The target is a type II toxin-antitoxin system toxin of the RelE/ParE family from Paraburkholderia, possibly a single domain of the protein, and the binder is a nanobody of 121 residues. Every structure here is computed, and each change in binding reflects how a structure prediction model rates that variant's interface, with nothing measured.

Target sequence: MVQMKCKLLILEEAQEDTKDLRRYILKSFGAETWKQTSAQLANTFGNIRQFPQSGYVPAELSDFGGLNFREALSGQNRVIYEVRDGTIYIHVVTDTRRDLRTLLQKRLLRSR

Starting nanobody: QVQLQESGGGLVQPGGSLRLSCAASGRTFSGYAMSWFRQAPGKEREFVATASQLEGLKFYADSVQGRFTVSRDNAKNTVYLQMNSLKPEDTAVYYCAIGRTITTSLDYDYWGQGTQVTVSS

Structure prediction before any mutation:
């Protein structure tokens, strides 16, 4: 069976999130951990492209119906994405241990 | 004017290696995905690999996983494809493509003219 994979667009804020994550991991855990983390992210993005409806609604956004945000876990990290018109928009890549309510609400609910 | 120029193709024996380069000019592409596709005679153009906008985040077709390595140098505006353990089935024209979206479809904004890779005894 041939699977149609959605297009994936990594938004500039998510690109900056990932640069920040890389710096943190390299400083705190070293290059091997970053290689593993980046491989996990690639696998997660691949799964999102193949099954975009498989993610969960982030608890921080559950009160804001009508928004198509979803979440996938990638090891210790959360990937917040949106599916629109056959395109997946990667909005946030962040460590699960961060306080995310304010960040997600500010980034995802401000003037879009 | 954006132009993409592939190089590094050629004739190689099975098991050999080649390194392809694609230099982009006309603008910077640090916020873009840089991808490789290939087309063998009589077949449709198919996805090979992507060096995404994120360092370390790369995607490969199943047929080349473990044998090919994609990389990029944003300062040189260049994407590379290191091809090891080459097989006759890898014979094709290889194209670089640059776009904002990461996809295995041909929906990319810029395309090179291609470079021939031939794997034969």

Residues are numbered sequentially along each chain, without an antibody numbering scheme. The starting design holds the target with two loops. CDR2 lies against the target's helices: the binder's Q53 rests on Q15, L54 on I10, Q15 and T18, L57 on L41, A42 and F45, and F59 on F45. Its E55 forms a salt bridge with the target's R22, and the backbone of G56 hydrogen bonds to the target's S38.

CDR3 runs along a strand of the target. The binder's I102 makes a backbone-to-backbone hydrogen bond with L8 and packs against L8 and I10. Beside it, T101 touches the target's K7 and L9, T103 touches K7, and D107 forms a salt bridge with K7. Each candidate carries one edit and is compared with the parent, the best design up to that point.

The first candidate carries L54->H in CDR2, and predicted binding is sharply reduced. The leucine lies against the target's I10, Q15 and T18, whereas with histidine the model finds no placement of the binder that it trusts. There are no new contacts to read, but a flat, polar ring is plausibly a poor substitute for an aliphatic side chain beside I10. The parent keeps its leucine.

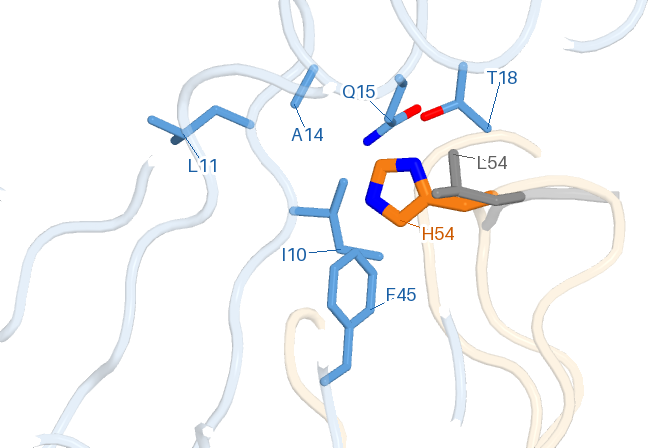
L54->H laid onto the parent's pose near the target's I10, Q15, T18 and F45, with the old side chain in gray, the new one in orange and target residues in blue. In every panel, a dashed line is a polar contact in that particular model; some don't hold up in repeat predictions, and the text doesn't count them.

At the same position, L54->I improves predicted binding. Isoleucine keeps the contacts with the target's I10 and T18 and gives up the one with Q15, so the gain does not come from touching more residues. The two side chains are equally large and both hydrophobic, which suggests a matter of shape: branching closer to the backbone may fit this spot better. This candidate becomes the parent.

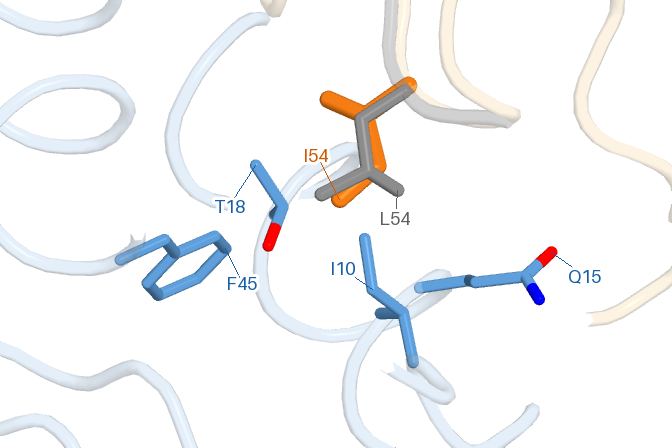
L54->I, shown with the target's I10, Q15, T18 and F45.

In CDR3, I102->K brings a large reduction in predicted binding. In the parent, the isoleucine packs on the target's L8 while its backbone hydrogen bonds to that same residue. The lysine variant yields no reliable pose. A long, charged side chain probably sits badly against this hydrophobic part of the strand, and the target's nearby R49 carries the same charge. The edit is dropped.

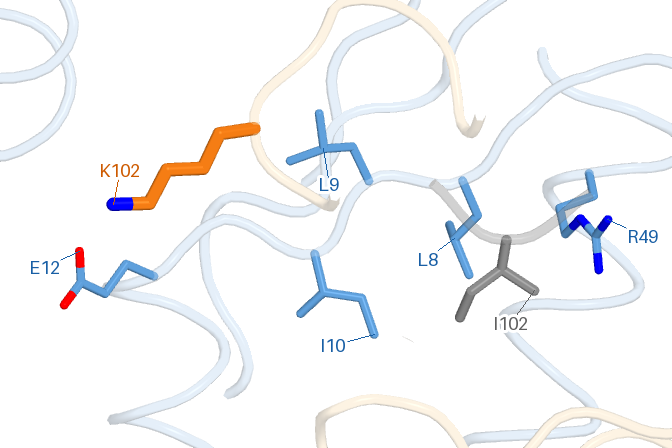
I102->K laid onto the parent's pose, with the target's L8, L9, I10, E12 and R49.

Predicted binding is reduced by D107->A, also in CDR3. The aspartate lies against the target's K7 and forms a salt bridge with it, while alanine only grazes the lysine. A methyl group has neither the reach nor the charge to replace a carboxylate, so the missing ion pair is the likely cost. D107 stays.

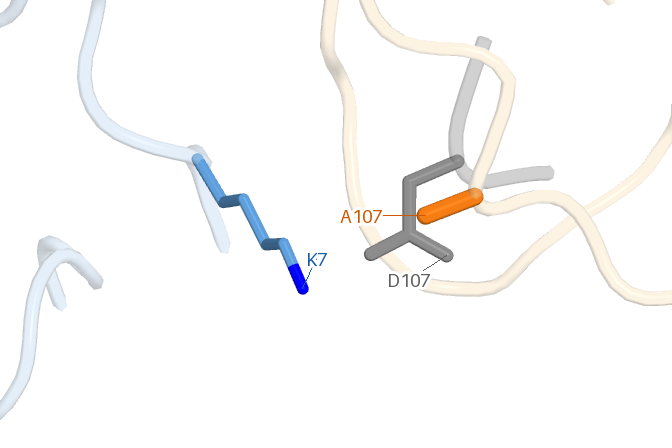
D107->A beside the target's K7.

The next candidate has I102->V, and its predicted binding is reduced. Valine retains both the backbone hydrogen bond and the packing with the target's L8, so the contacts alone do not account for the result. It is isoleucine shortened by one carbon, and it may simply fill the space less completely. The parent is retained.

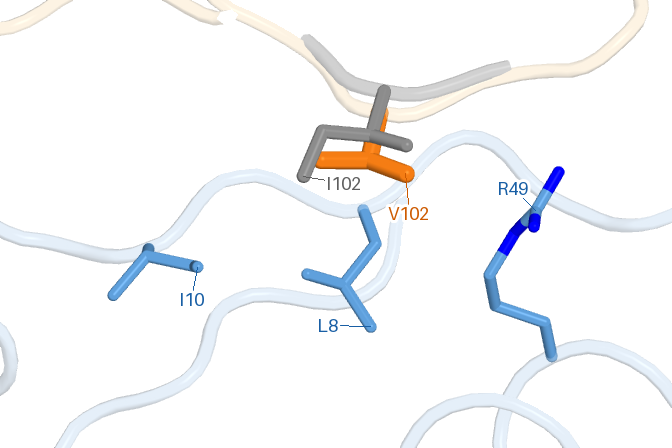
I102->V, shown with the target's L8, I10 and R49.

Back in CDR2, F59->L reduces predicted binding. The parent's phenylalanine spans the target's L8, A42 and F45, reaching both the strand and a helix. Leucine loses those contacts and merely brushes the target's R49. The binder's I54 picks up a contact with F45, but this evidently does not compensate. Hydrophobic character alone seems insufficient here, where the breadth of an aromatic ring can cover several residues at once, and F59 is kept.

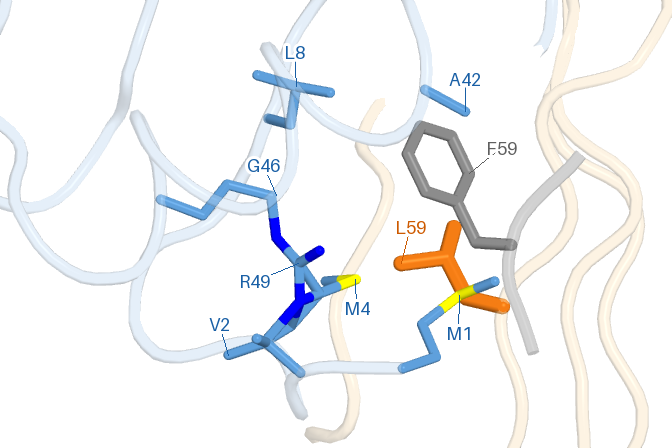
F59->L, with target residues including L8, A42, G46 and R49.

With I54->E, predicted binding is greatly reduced. The glutamate leaves the target's I10, lies against T18, K19 and R22, and forms a salt bridge with R22, and the whole binder shifts. In the new pose, the binder's E55 makes a backbone hydrogen bond to W34, its L57 packs on S38, and its D62 pairs with K5.

The shift also costs the binder the contact of Q53 with Q15, the packing of L57 on F45, and the backbone hydrogen bond from I102 to L8. New salt bridges can therefore accompany a much poorer prediction. Taken with the histidine result, this suggests that position 54 needs a nonpolar side chain to keep the binder seated, and the parent keeps I54.

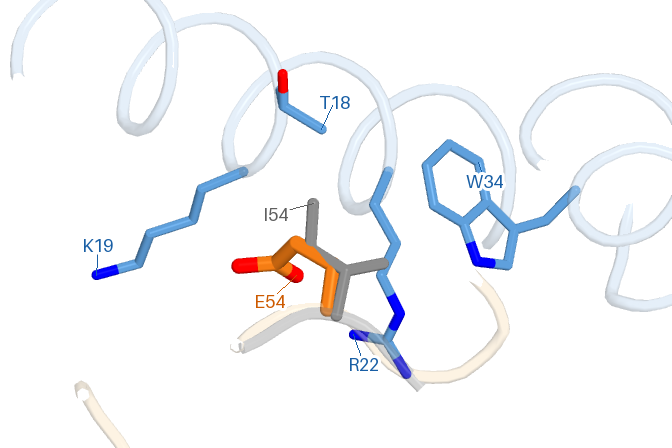
I54->E with the parent laid onto the candidate's pose, showing the target's T18, K19, R22 and W34.

I102->T in CDR3 leaves predicted binding strongly reduced. The parent's packing and backbone hydrogen bond at the target's L8 give way to a complex that the model cannot place with confidence. Threonine has nearly the shape of valine, with a hydroxyl in place of one methyl, so its larger penalty suggests that polarity hurts here beyond the loss of size. The edit is not carried forward.

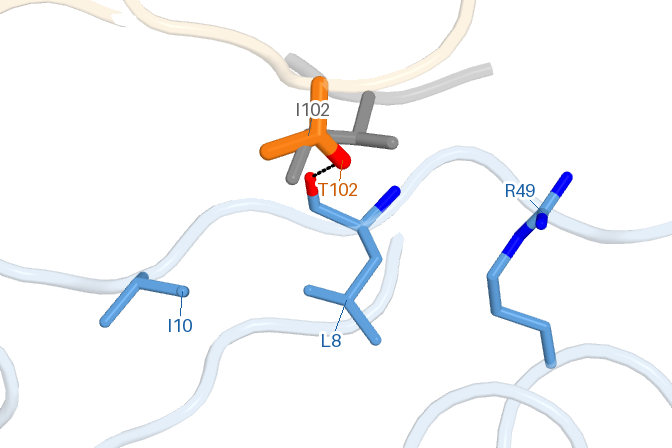
I102->T, shown with the target's L8, I10 and R49.

Another candidate carries Q53->H in CDR2, and predicted binding is reduced by a wide margin. The glutamine rests against the target's Q15, and with histidine no dependable pose emerges. That modest contact does little to explain so large an effect, though a rigid ring may not fit where a flexible amide does. Q53 remains.

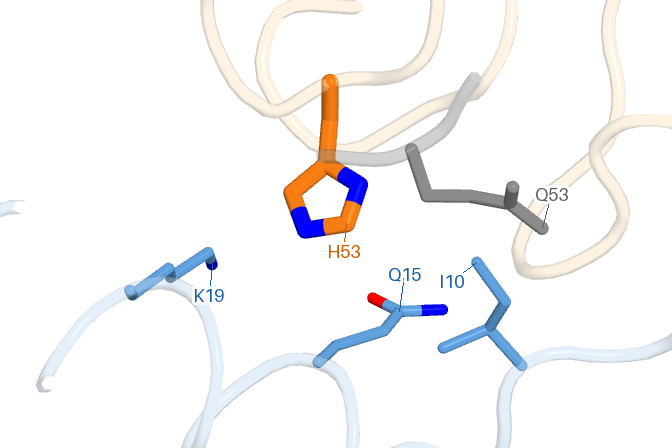
Q53->H near the target's I10, Q15 and K19.

Predicted binding is essentially unchanged by G56->Q. In the parent this CDR2 glycine makes only glancing contact with the target's S38, whereas glutamine packs against the serine and hydrogen bonds to it. The binder's R100 also gains a salt bridge with the target's E12. However, the binder's L57, F59 and T101 lose their contacts with L41, A42 and L9, respectively. The polar gains and the packing losses appear to cancel, and the parent stays as it is.

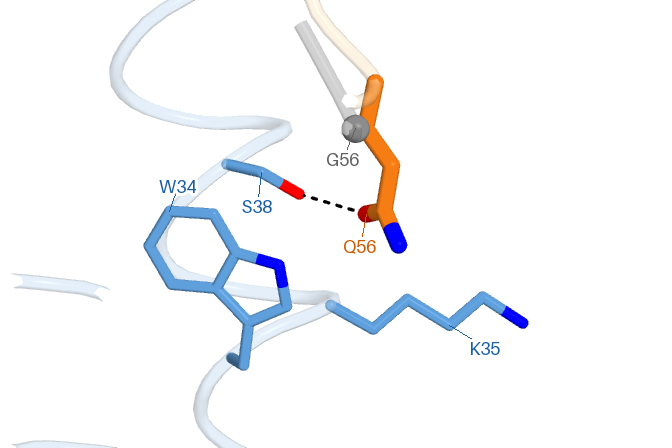
G56->Q, shown with the target's W34, K35 and S38.

In CDR3, T104->E gives improved predicted binding. The threonine hardly reaches the target's R49, but the longer, negatively charged glutamate forms a salt bridge with it. Unlike the glutamate at position 54, this one adds an ion pair without displacing a hydrophobic contact or shifting the pose, which is probably why it helps. The candidate, carrying I54 and E104, becomes the parent.

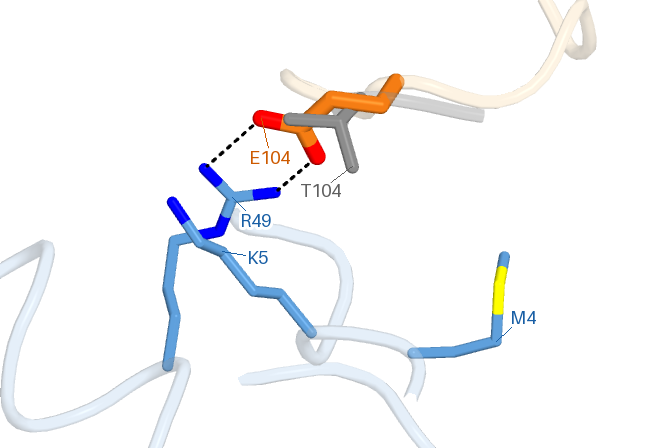
T104->E, with the target's M4, K5 and R49.

For T28->N in CDR1, predicted binding stays about the same. Neither the threonine nor the asparagine makes a lasting contact with the target, so an exchange of small polar side chains has little to act on. The parent keeps T28.

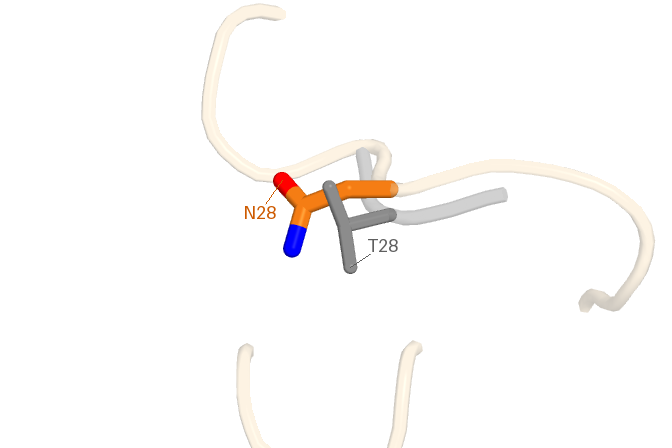
T28->N, with no target residue close enough to be drawn.

The edit I102->T is now made on the parent that carries E104, and predicted binding is again heavily reduced. This time a pose is available, and threonine keeps both the backbone hydrogen bond and the packing with the target's L8. The same contacts can thus go with a very different outcome. The likely cause is a smaller, partly polar side chain against a hydrophobic surface, which the salt bridge two residues away does not offset. I102 is kept.

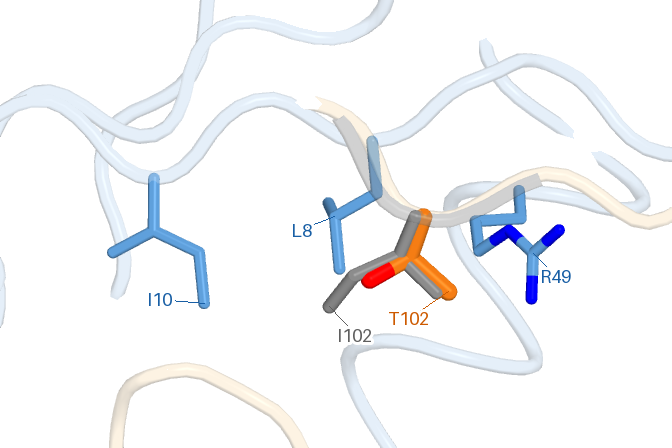
I102->T in the design carrying E104, shown with the target's L8, I10 and R49.

In CDR2, E55->Y improves predicted binding. The glutamate packs on the target's R22 and forms a salt bridge with it. Tyrosine gives up the ion pair but still lies against R22, and it adds both packing and a backbone hydrogen bond with the target's W34. Aromatic rings sit well against arginine and tryptophan, and this broader contact seems to be worth more than a salt bridge that was probably exposed to solvent. The new parent carries I54, Y55 and E104.

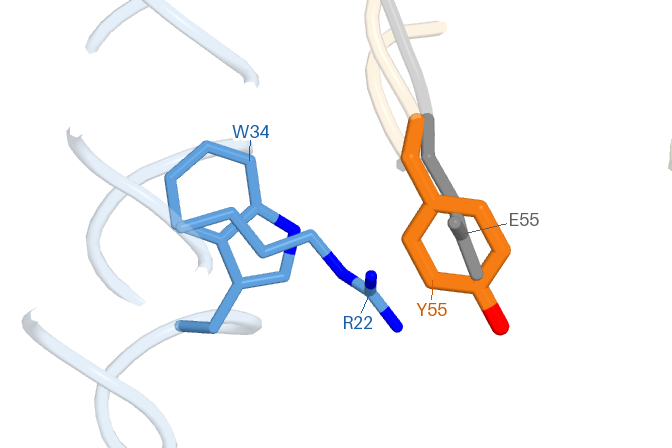
E55->Y, shown with the target's R22 and W34.

L57->I, two residues along, leaves predicted binding effectively unchanged. Isoleucine keeps the leucine's contacts with the target's L41, A42 and F45 and adds one with S38, while the binder's I54 loses a contact with W34. This helical patch appears to accept either shape, although the same swap mattered at position 54. With no clear gain, L57 stays.

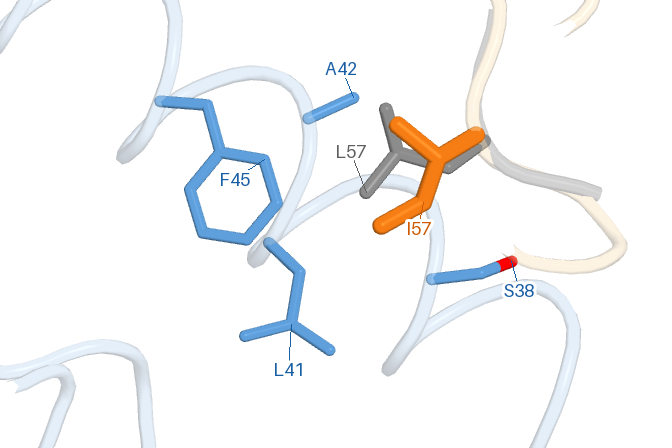
L57->I against the target's S38, L41, A42 and F45.

With T101->D in CDR3, predicted binding is reduced. In this parent the threonine only skims the target's K7, L8 and L9. Aspartate packs on K7 but forms no salt bridge with it, and elsewhere the binder's I102 gains a contact with I10 while its F59 loses one with L8. These small changes do not clearly explain the result, though a charge beside the strand's leucines may be costly when it has no partner. The edit is dropped.

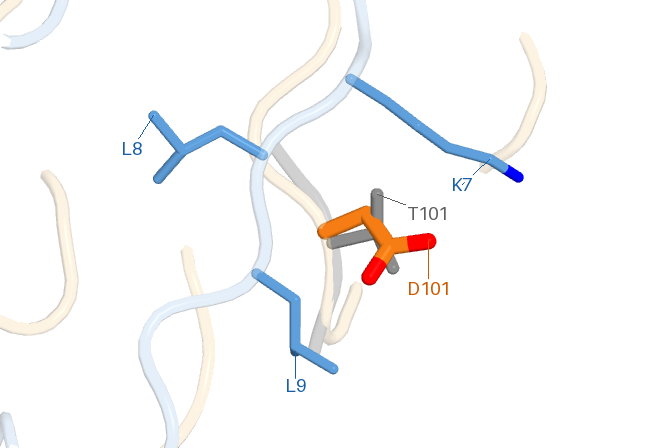
T101->D beside the target's K7, L8 and L9.

The best design overall combines L54->I, T104->E and E55->Y. Its predicted binding is greatly improved over the starting design, and the model is confident in its interface.

Final nanobody: QVQLQESGGGLVQPGGSLRLSCAASGRTFSGYAMSWFRQAPGKEREFVATASQIYGLKFYADSVQGRFTVSRDNAKNTVYLQMNSLKPEDTAVYYCAIGRTITESLDYDYWGQGTQVTVSS

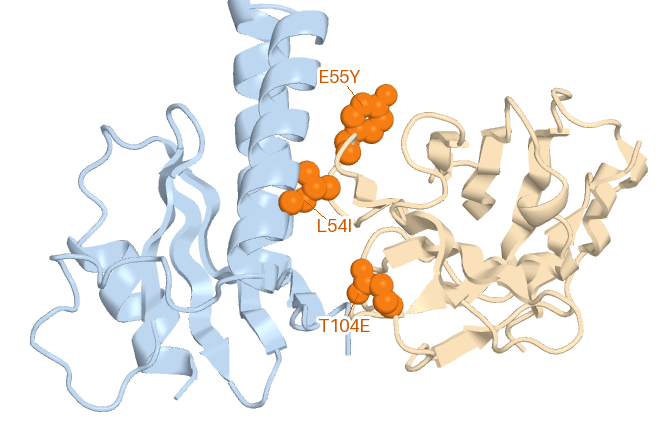
The whole final complex, with the target in pale blue, the binder in pale orange and the side chains that differ from the start as orange spheres.

Against this target, the predictions favor a hydrophobic core supplied by both loops. In CDR2, that means isoleucine at 54, which in the final design touches the target's I10, T18, W34 and F45, leucine or isoleucine at 57 against L41, A42 and F45, and phenylalanine at 59 across L8 and F45. In CDR3, it means isoleucine at 102, packed on the target's L8 and hydrogen bonded to its backbone.

Around that core, the predictions favor tyrosine at 55 against the target's R22 and W34, and acidic residues at 104 and 107 to pair with its R49 and K7. They also favor keeping glutamine at 53 against the target's Q15, which the backbone of the binder's G31 also hydrogen bonds to in the final design. The changes to avoid are polar or charged side chains at 54 and 102, smaller ones at 59 and 102, histidine at 53, aspartate at 101 and loss of the acid at 107. Added polar contacts are predicted to help where they leave the core's packing intact.